# Side-chain recognition between a minibinder and a HIT family protein

The target is a histidine triad (HIT) family protein.

Target sequence: MSSDAHETGTTPGDGGAPASETTSDTTSDCVFCAIADGRIPAQVVAESERSVAFEDRTPAAPVHVLVIPRRHAATVAELAEASTDDLADLFAVIPEVARAKGITDYRLMVNSGASVGQTVFHAHVHVLGGADFTEASMTPQA

Starting minibinder: QYRIFSEKLVRQLYKQYGLSKKEINDILKNAKSVDGKYTVKDLRKQLRAYGFSDKEIFEMFGKQ

The two are predicted to dock like this:
């Protein structure tokens, strides 16, 4: 039952992960690591040495951009513990996102944990804009 | 070489494109895999069979 492992191997010169130096087995299971490494394409809005910002594929607002650290950390809290510089850069990229998307006002949302809607365990900040948000939208549904 | 992705990564990607758990299960049950890993070639084939356009598949995986 030796299946076609050769056909499932990585193509020479595919270049799906240019210059990526991510090293852990968890990065092979993470779509956001693959986006940061160029292995999966994304519509990049802004980036820095430490962060990548890209369009959400199913936006919840007229502007919905995800900002991720290039470092893999499961939550923003874990990112902060691992590197305060990476945490700071994550938020420092957001004004560039706002400028690129033509918005001045936006809501930032960070979901930390499955019970509050985190489904990809790679720290990310939602930048939501282009719509009216009110304090009422902060109330969870019972 | 050929890009190979784990099932966990593929499910994350398809969910980001708005596919439901049922839709993802339907697509992957017919996709060729080895030890829970998929090549982009096999994933593209199954997405086409499911009805995705070449443009949509390109947006998901890029070239090759």
């Amino acid at each position: 039952m030796s299946s076609d492992a050769h056909e499932t191997g990585t193509t020479p010169g595919d270049g799906g992960a240019p210059a990526s130096e991510t090293t852990s087995d968890t990065t092979s299971d993470c779509v956001f690591c693959a986006i940061a490494d160029g292995r999966i394409p994304a519509q990049v809005v802004a980036e820095s040495e430490r962060s990548v910002a890209f369009e959400d594929r199913t936006p919840a607002a007229p502007v919905h951009v995800l900002v991720i650290p290039r470092r893999h950390a499961a939550t923003v809290a874990e990112l902060a513990e691992a590197s305060t510089d990476d945490l700071a850069d994550l938020f420092a990229v957001i004004p560039e996102v706002a400028r690129a998307k033509g918005i001045t006002d936006y809501r930032l949302m960070v979901n930390s944990g499955a019970s509050v809607g985190q489904t990809v365990f790679h720290a990310h900040v939602h930048v939501l804009g282009g719509a009216d948000f009110t304090e009422a939208s902060m109330t969870p549904q019972a | 070489q050929y890009r190979i992705f784990s099932e966990k990564l593929v499910r994350q990607l398809y969910k980001q494109y708005g596919l439901s758990k049922k839709e993802i299960n339907d697509i992957l049950k017919n996709a060729k895999s080895v030890d829970g890993k998929y090549t982009v070639k096999d994933l593209r084939k199954q997405l086409r069979a499911y009805g995705f356009s070449d443009k949509e598949i390109f947006e998901m995986f890029g070239k090759q």

All structures and effects described here are computed, with each outcome judged from a predicted interface rather than measured.

## 1. Q1S

Q1S leaves the prediction about level, so the starting design remains the baseline. Neither glutamine nor serine at the binder's N-terminus holds a steady contact. The pose shifts, and the binder loses the hydrogen bond from Q12 to the target's D29 backbone, along with the packing of K15 and Q16 against target T119 and F32, at little apparent cost.

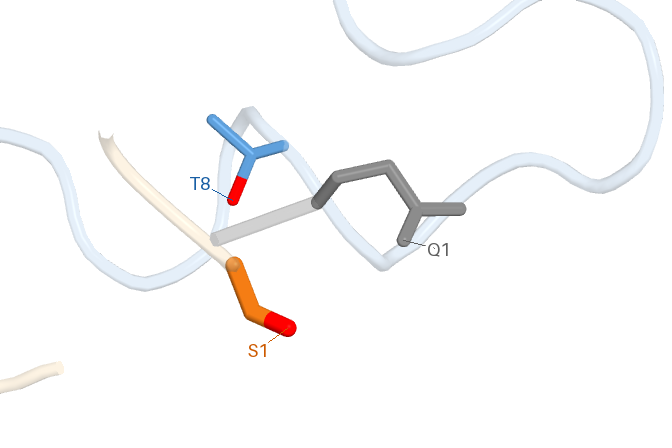
Q1S near target T8, with the old binder laid onto the new pose, the old side chain gray, the new one orange and the target blue. These views use one predicted model apiece and draw its polar contacts as dashes; a bond that most other predictions lack is treated as absent in the text.

## 2. F5N

The F5N mutant comes out far behind in the prediction. In the baseline, this loop phenylalanine rests against target R39 and I40, whereas with asparagine the model cannot place the binder reliably. A small polar amide is probably a poor substitute for a ring that covers isoleucine and the arginine side chain.

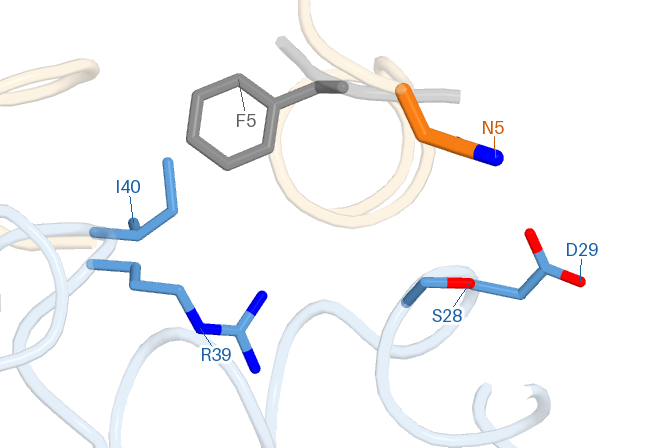
F5N laid onto the baseline pose, with target S28, D29, R39 and I40.

## 3. L13K

With L13K, the design is expected to be a much weaker binder. L13, in helix 1, packs against target V31 and I40, and the mutant has no dependable pose. Burying a charge between these aliphatic side chains would likely strip it of water without offering a partner.

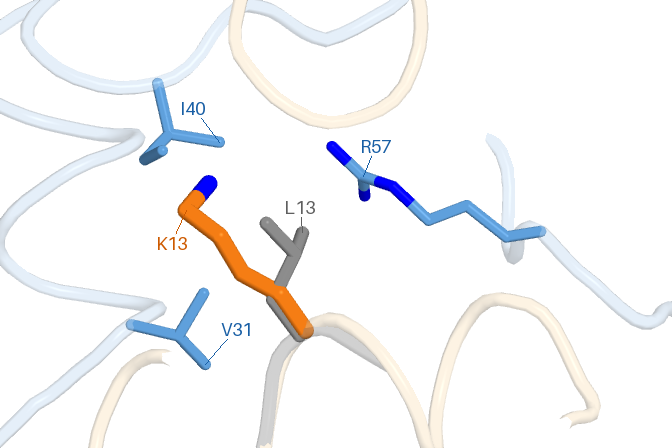
L13K laid onto the baseline pose, with target V31, I40 and R57.

## 4. F61M

F61M makes binding less likely, by the model. The phenylalanine in helix 4 lies against target I40, while methionine only grazes target P41 in a shifted pose. Both are hydrophobic, which suggests that the ring's breadth and rigidity matter here.

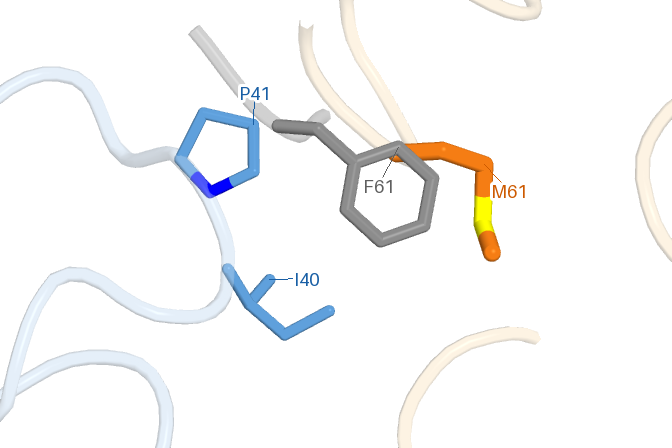
F61M beside target I40 and P41.

## 5. T39K and K63Y

Together, T39K and K63Y fall far behind in the prediction. Neither of these binder loop positions has a lasting target contact in the baseline, yet the mutant's placement becomes uncertain. The contacts do not explain the loss, and neither mutation can be singled out.

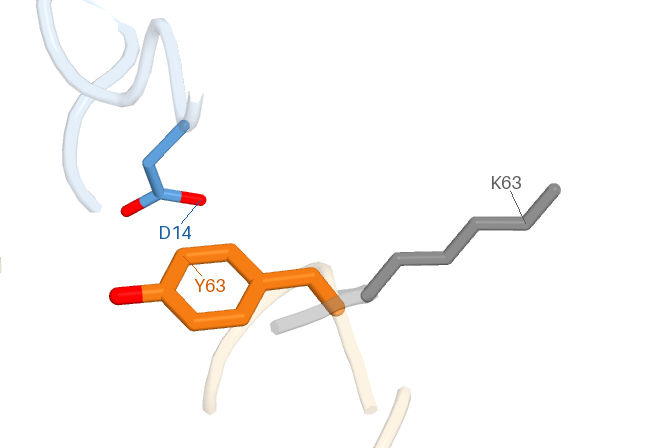
K63Y laid onto the baseline pose, with target D14.

## 6. L9I and F52K

The mutant carrying L9I and F52K is much less likely to bind, by the model. Isoleucine in helix 1 keeps leucine's contacts with target D29, C30 and V31, and loop position 52 has no steady partner before or after. The pose shifts, shedding the same contacts of binder Q12, K15 and Q16 that Q1S loses harmlessly, so these alone seem an insufficient explanation. Beta branching may strain the helix, or lysine may disturb the binder's fold.

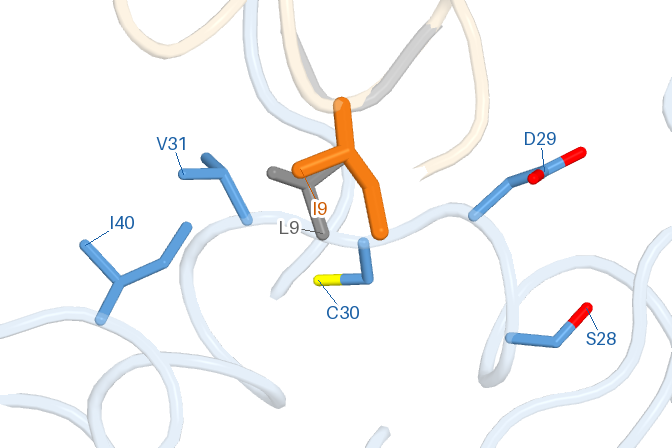
L9I with target S28, D29, C30, V31 and I40, the old binder laid onto the new pose.

## 7. Q12V

Q12V puts the design far behind in the prediction. From helix 1, Q12 hydrogen-bonds to the backbone of target D29 and V31 and packs against V31 and V120. With valine, no reliable complex emerges. Its short side chain cannot form those hydrogen bonds, so the loss of both reach and polarity is a plausible cause.

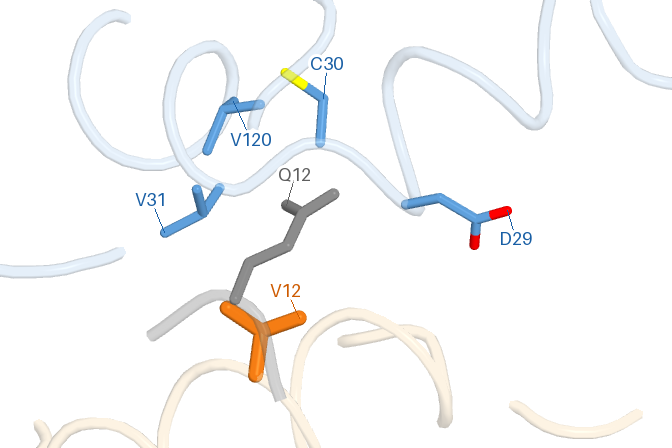
Q12V among target D29, C30, V31 and V120.

## 8. L13D

A much weaker binder is expected from L13D. Leucine's packing against target V31 and I40 again gives way to an uncertain pose. Since both charges fare badly, this helix 1 position appears to need a nonpolar side chain.

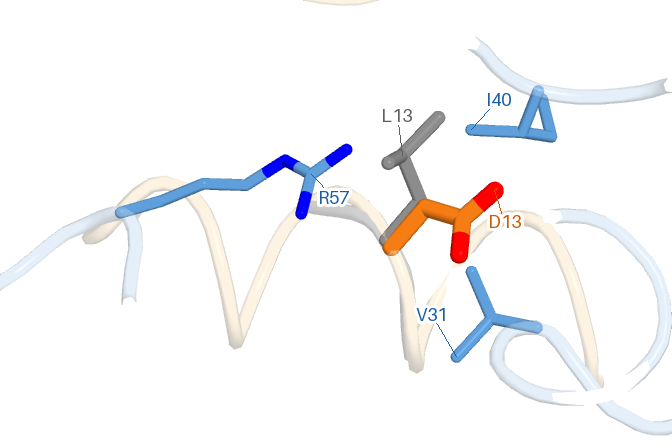
L13D laid onto the baseline pose, with target V31, I40 and R57.

## 9. G62A

By the model, G62A is far less likely to bind. The loop glycine only brushes target P41, but alanine leaves the binder without a settled position. So light a contact explains little. There may be no room for a methyl group, or the loop may need a backbone conformation that favors glycine.

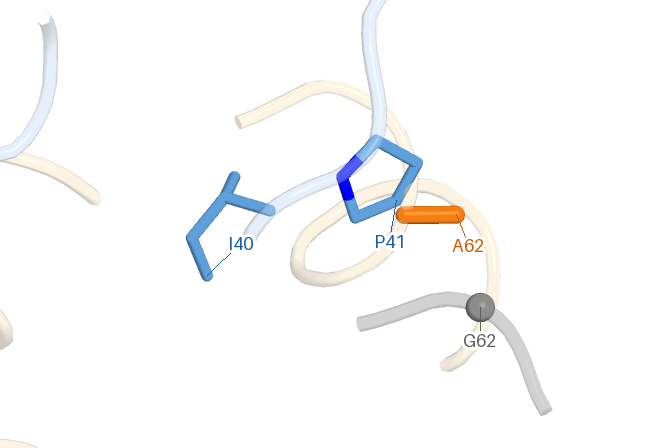
G62A laid onto the baseline pose, with target I40 and P41.

## 10. F58D

F58D comes out ahead in the prediction and replaces the starting design as the baseline. Both phenylalanine and aspartate at this helix 4 position make only glancing contact with target P41. The pose shifts, so the benefit may lie in how the whole binder sits; the local contacts do not account for it.

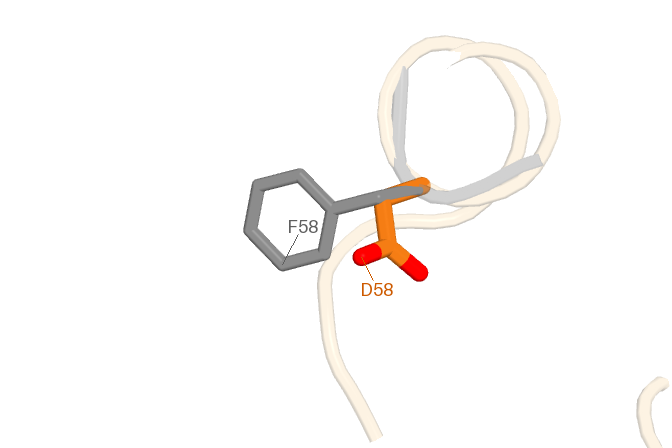
F58D, the old binder laid onto the new pose, with no target residue close enough to draw.

## 11. K15Y and E23Q

Adding K15Y and E23Q makes no appreciable difference to the prediction, and neither is kept. Tyrosine in helix 1 gives up lysine's packing against target T119, while position 23 in helix 2 has no steady contact either way. Binder S6 gains a hydrogen bond to the target's S28 backbone. These changes may offset each other, or both may matter little.

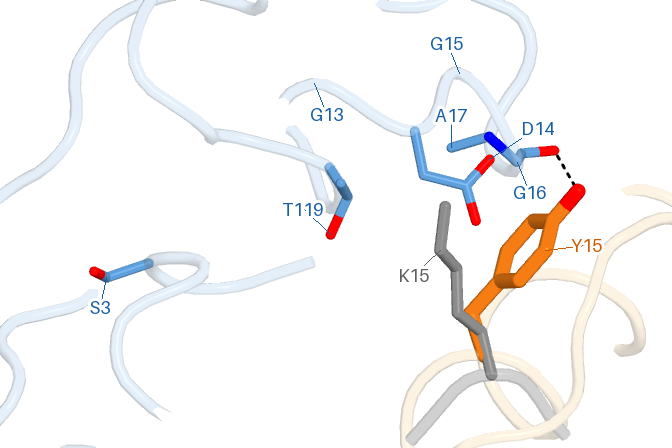
K15Y with target T119, S3 and the stretch from G13 to A17.

## 12. K15R and S33M

The mutant with K15R and S33M is expected to be a stronger binder, and both mutations join F58D in the baseline. Arginine, like tyrosine, loses the contact with target T119, and loop position 33 has no regular target partner as serine or methionine. The contacts leave the gain unexplained, and the credit belongs to the pair.

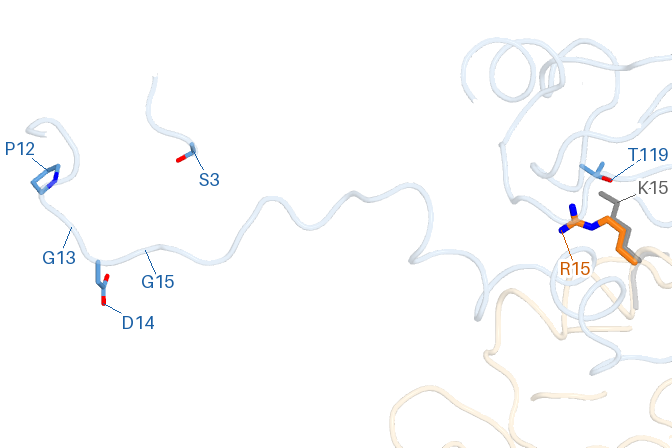
K15R with target T119, S3 and the stretch from P12 to G15.

## 13. S6Y

S6Y lands far behind the new baseline in the prediction. The loop serine hydrogen-bonds to target D29, while the tyrosine mutant cannot be placed with confidence. Tyrosine also has a hydroxyl, but carries it beyond a bulky ring, probably too far out to make the same bond.

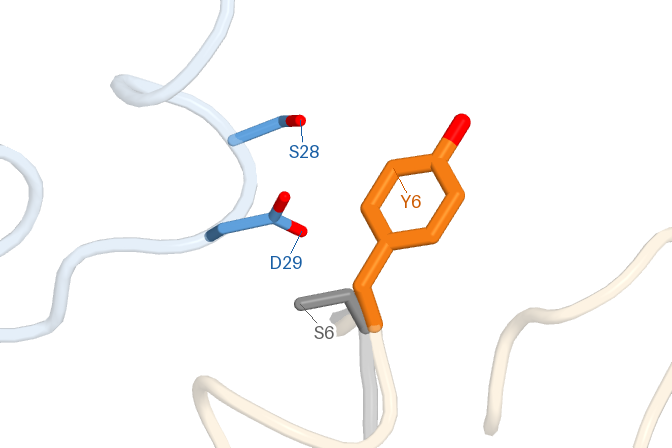
S6Y laid onto the baseline pose, with target S28 and D29.

## 14. S6F and Q16L

Combining S6F with Q16L makes binding much less likely, by the model. In the baseline, S6 bonds to target D29 and Q16, in helix 1, leans on target F32; the mutant yields no trustworthy pose. Given S6Y, another ring at position 6 could be enough to cause this, so the effect of Q16L remains unknown.

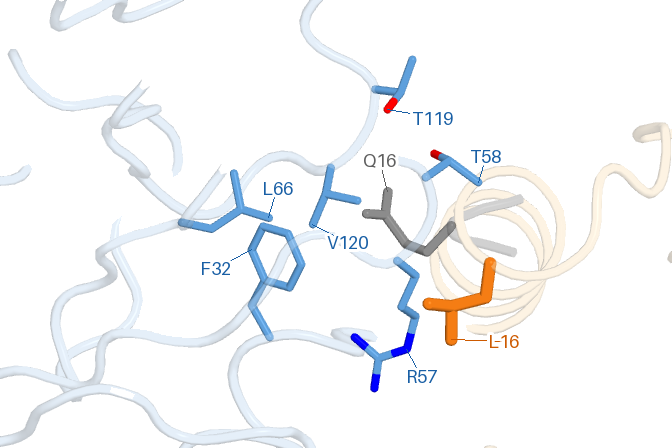
Q16L laid onto the baseline pose, with target residues including F32, R57, T119 and V120.

## 15. M60L and G62L

M60L with G62L is expected to give a far weaker binder. M60, in helix 4, skims target I40 and P41, and G62 lightly meets P41. With both leucines, the binding arrangement is unresolved. The result agrees with G62A in suggesting a need for glycine, although a contribution from M60L cannot be excluded.

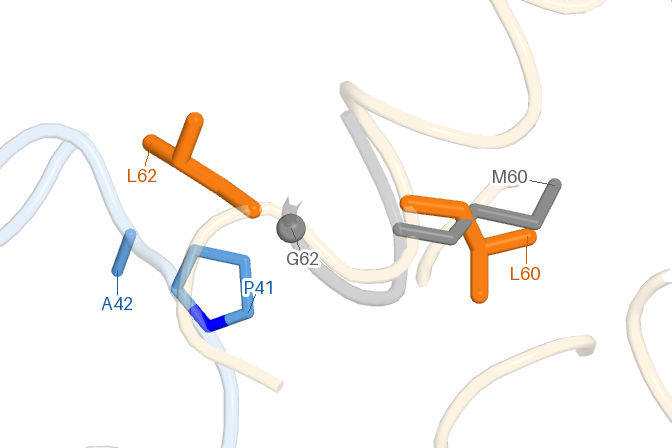
M60L and G62L laid onto the baseline pose, with target P41 and A42.

## 16. L9H

The prediction puts L9H far behind. L9 extends from helix 1 across target D29, C30 and V31, and with histidine the model finds no convincing pose. A flat, polar imidazole probably fits the cysteine and valine less well than leucine does.

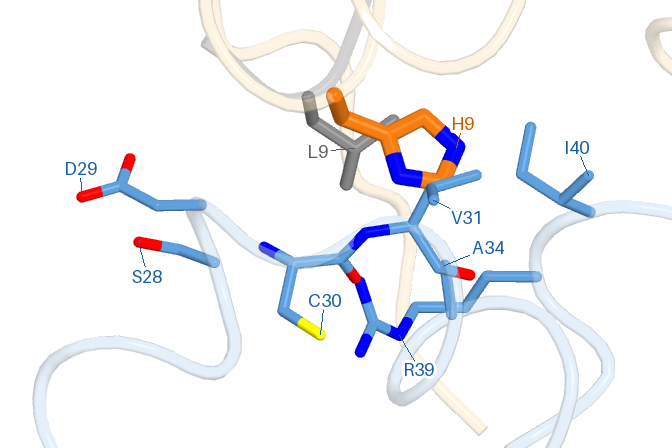
L9H laid onto the baseline pose, with target residues including D29, C30, V31 and I40.

## 17. Q16M

Q16M is more likely to bind, by the model, and enters the baseline. Where glutamine packs against target F32 alone, methionine also reaches V31 and I35. Its flexible, nonpolar chain seems well suited to this hydrophobic helical surface, extending the patch that binder L9 and L13 already cover.

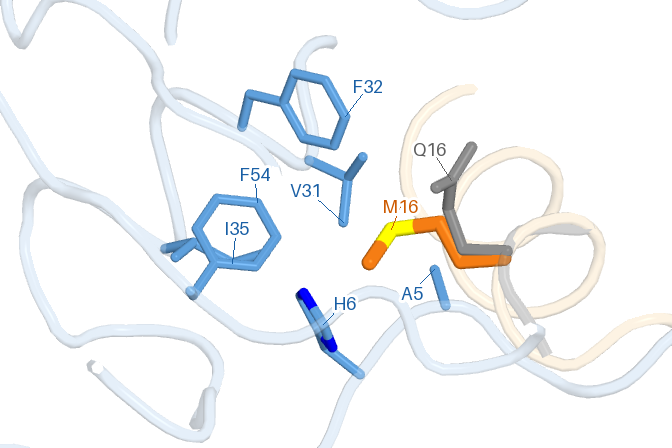
Q16M with target residues including V31, F32, I35 and F54, the old binder laid onto the new pose.

## 18. E59M

E59M finishes about even with the baseline in the prediction and is not kept. The helix 4 glutamate forms a salt bridge with target R57, whereas methionine makes only slight contact with R57 and P41. The ion pair apparently adds little, perhaps because water competes for both charges.

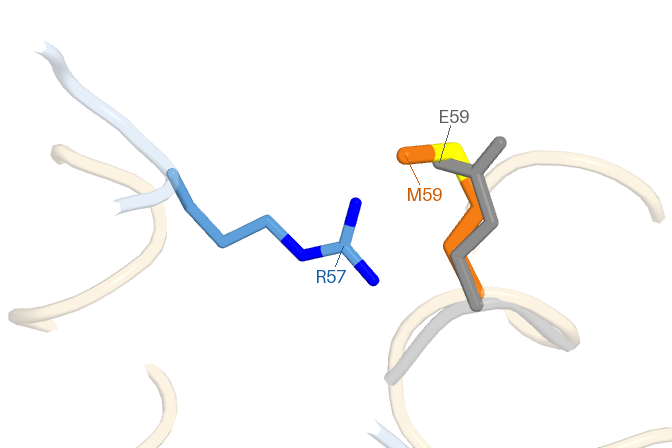
E59M beside target R57.

## The resulting design and the target's preferences

The best design is the mutant from section 17, carrying K15R, Q16M, S33M and F58D. It comes out far ahead of the start in the prediction, with a confidently modelled interface.

Final sequence: QYRIFSEKLVRQLYRMYGLSKKEINDILKNAKMVDGKYTVKDLRKQLRAYGFSDKEIDEMFGKQ

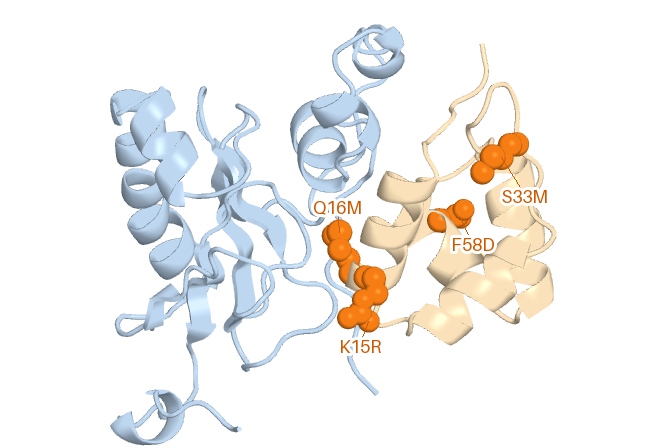
The final complex, with the target pale blue, the binder pale orange and the side chains changed by K15R, Q16M, S33M and F58D as orange spheres.

The predictions favor a nonpolar face on helix 1, with binder L9, L13 and M16 covering target V31 and its neighbors C30, F32, I35 and I40. They also favor aromatic rings at binder positions 5 and 61, both against target I40. Polar contacts appear to depend on reach: a small serine at position 6 bonds to target D29 and the S28 backbone, and a longer glutamine at position 12 bonds to the V31 backbone.

Binder R3 bonds to the target's R39 backbone and Y17 rests on target R57, but neither is tested, while the salt bridge from binder E59 seems dispensable. The model prefers binder D58 and the pairing of R15 with M33 for reasons the contacts do not reveal.

The changes to avoid, by these predictions, are charge at binder position 13, polar replacements at 5 or 9, a bulky ring at 6, loss of the amide at 12, loss of the ring at 61, and even a small side chain in place of G62.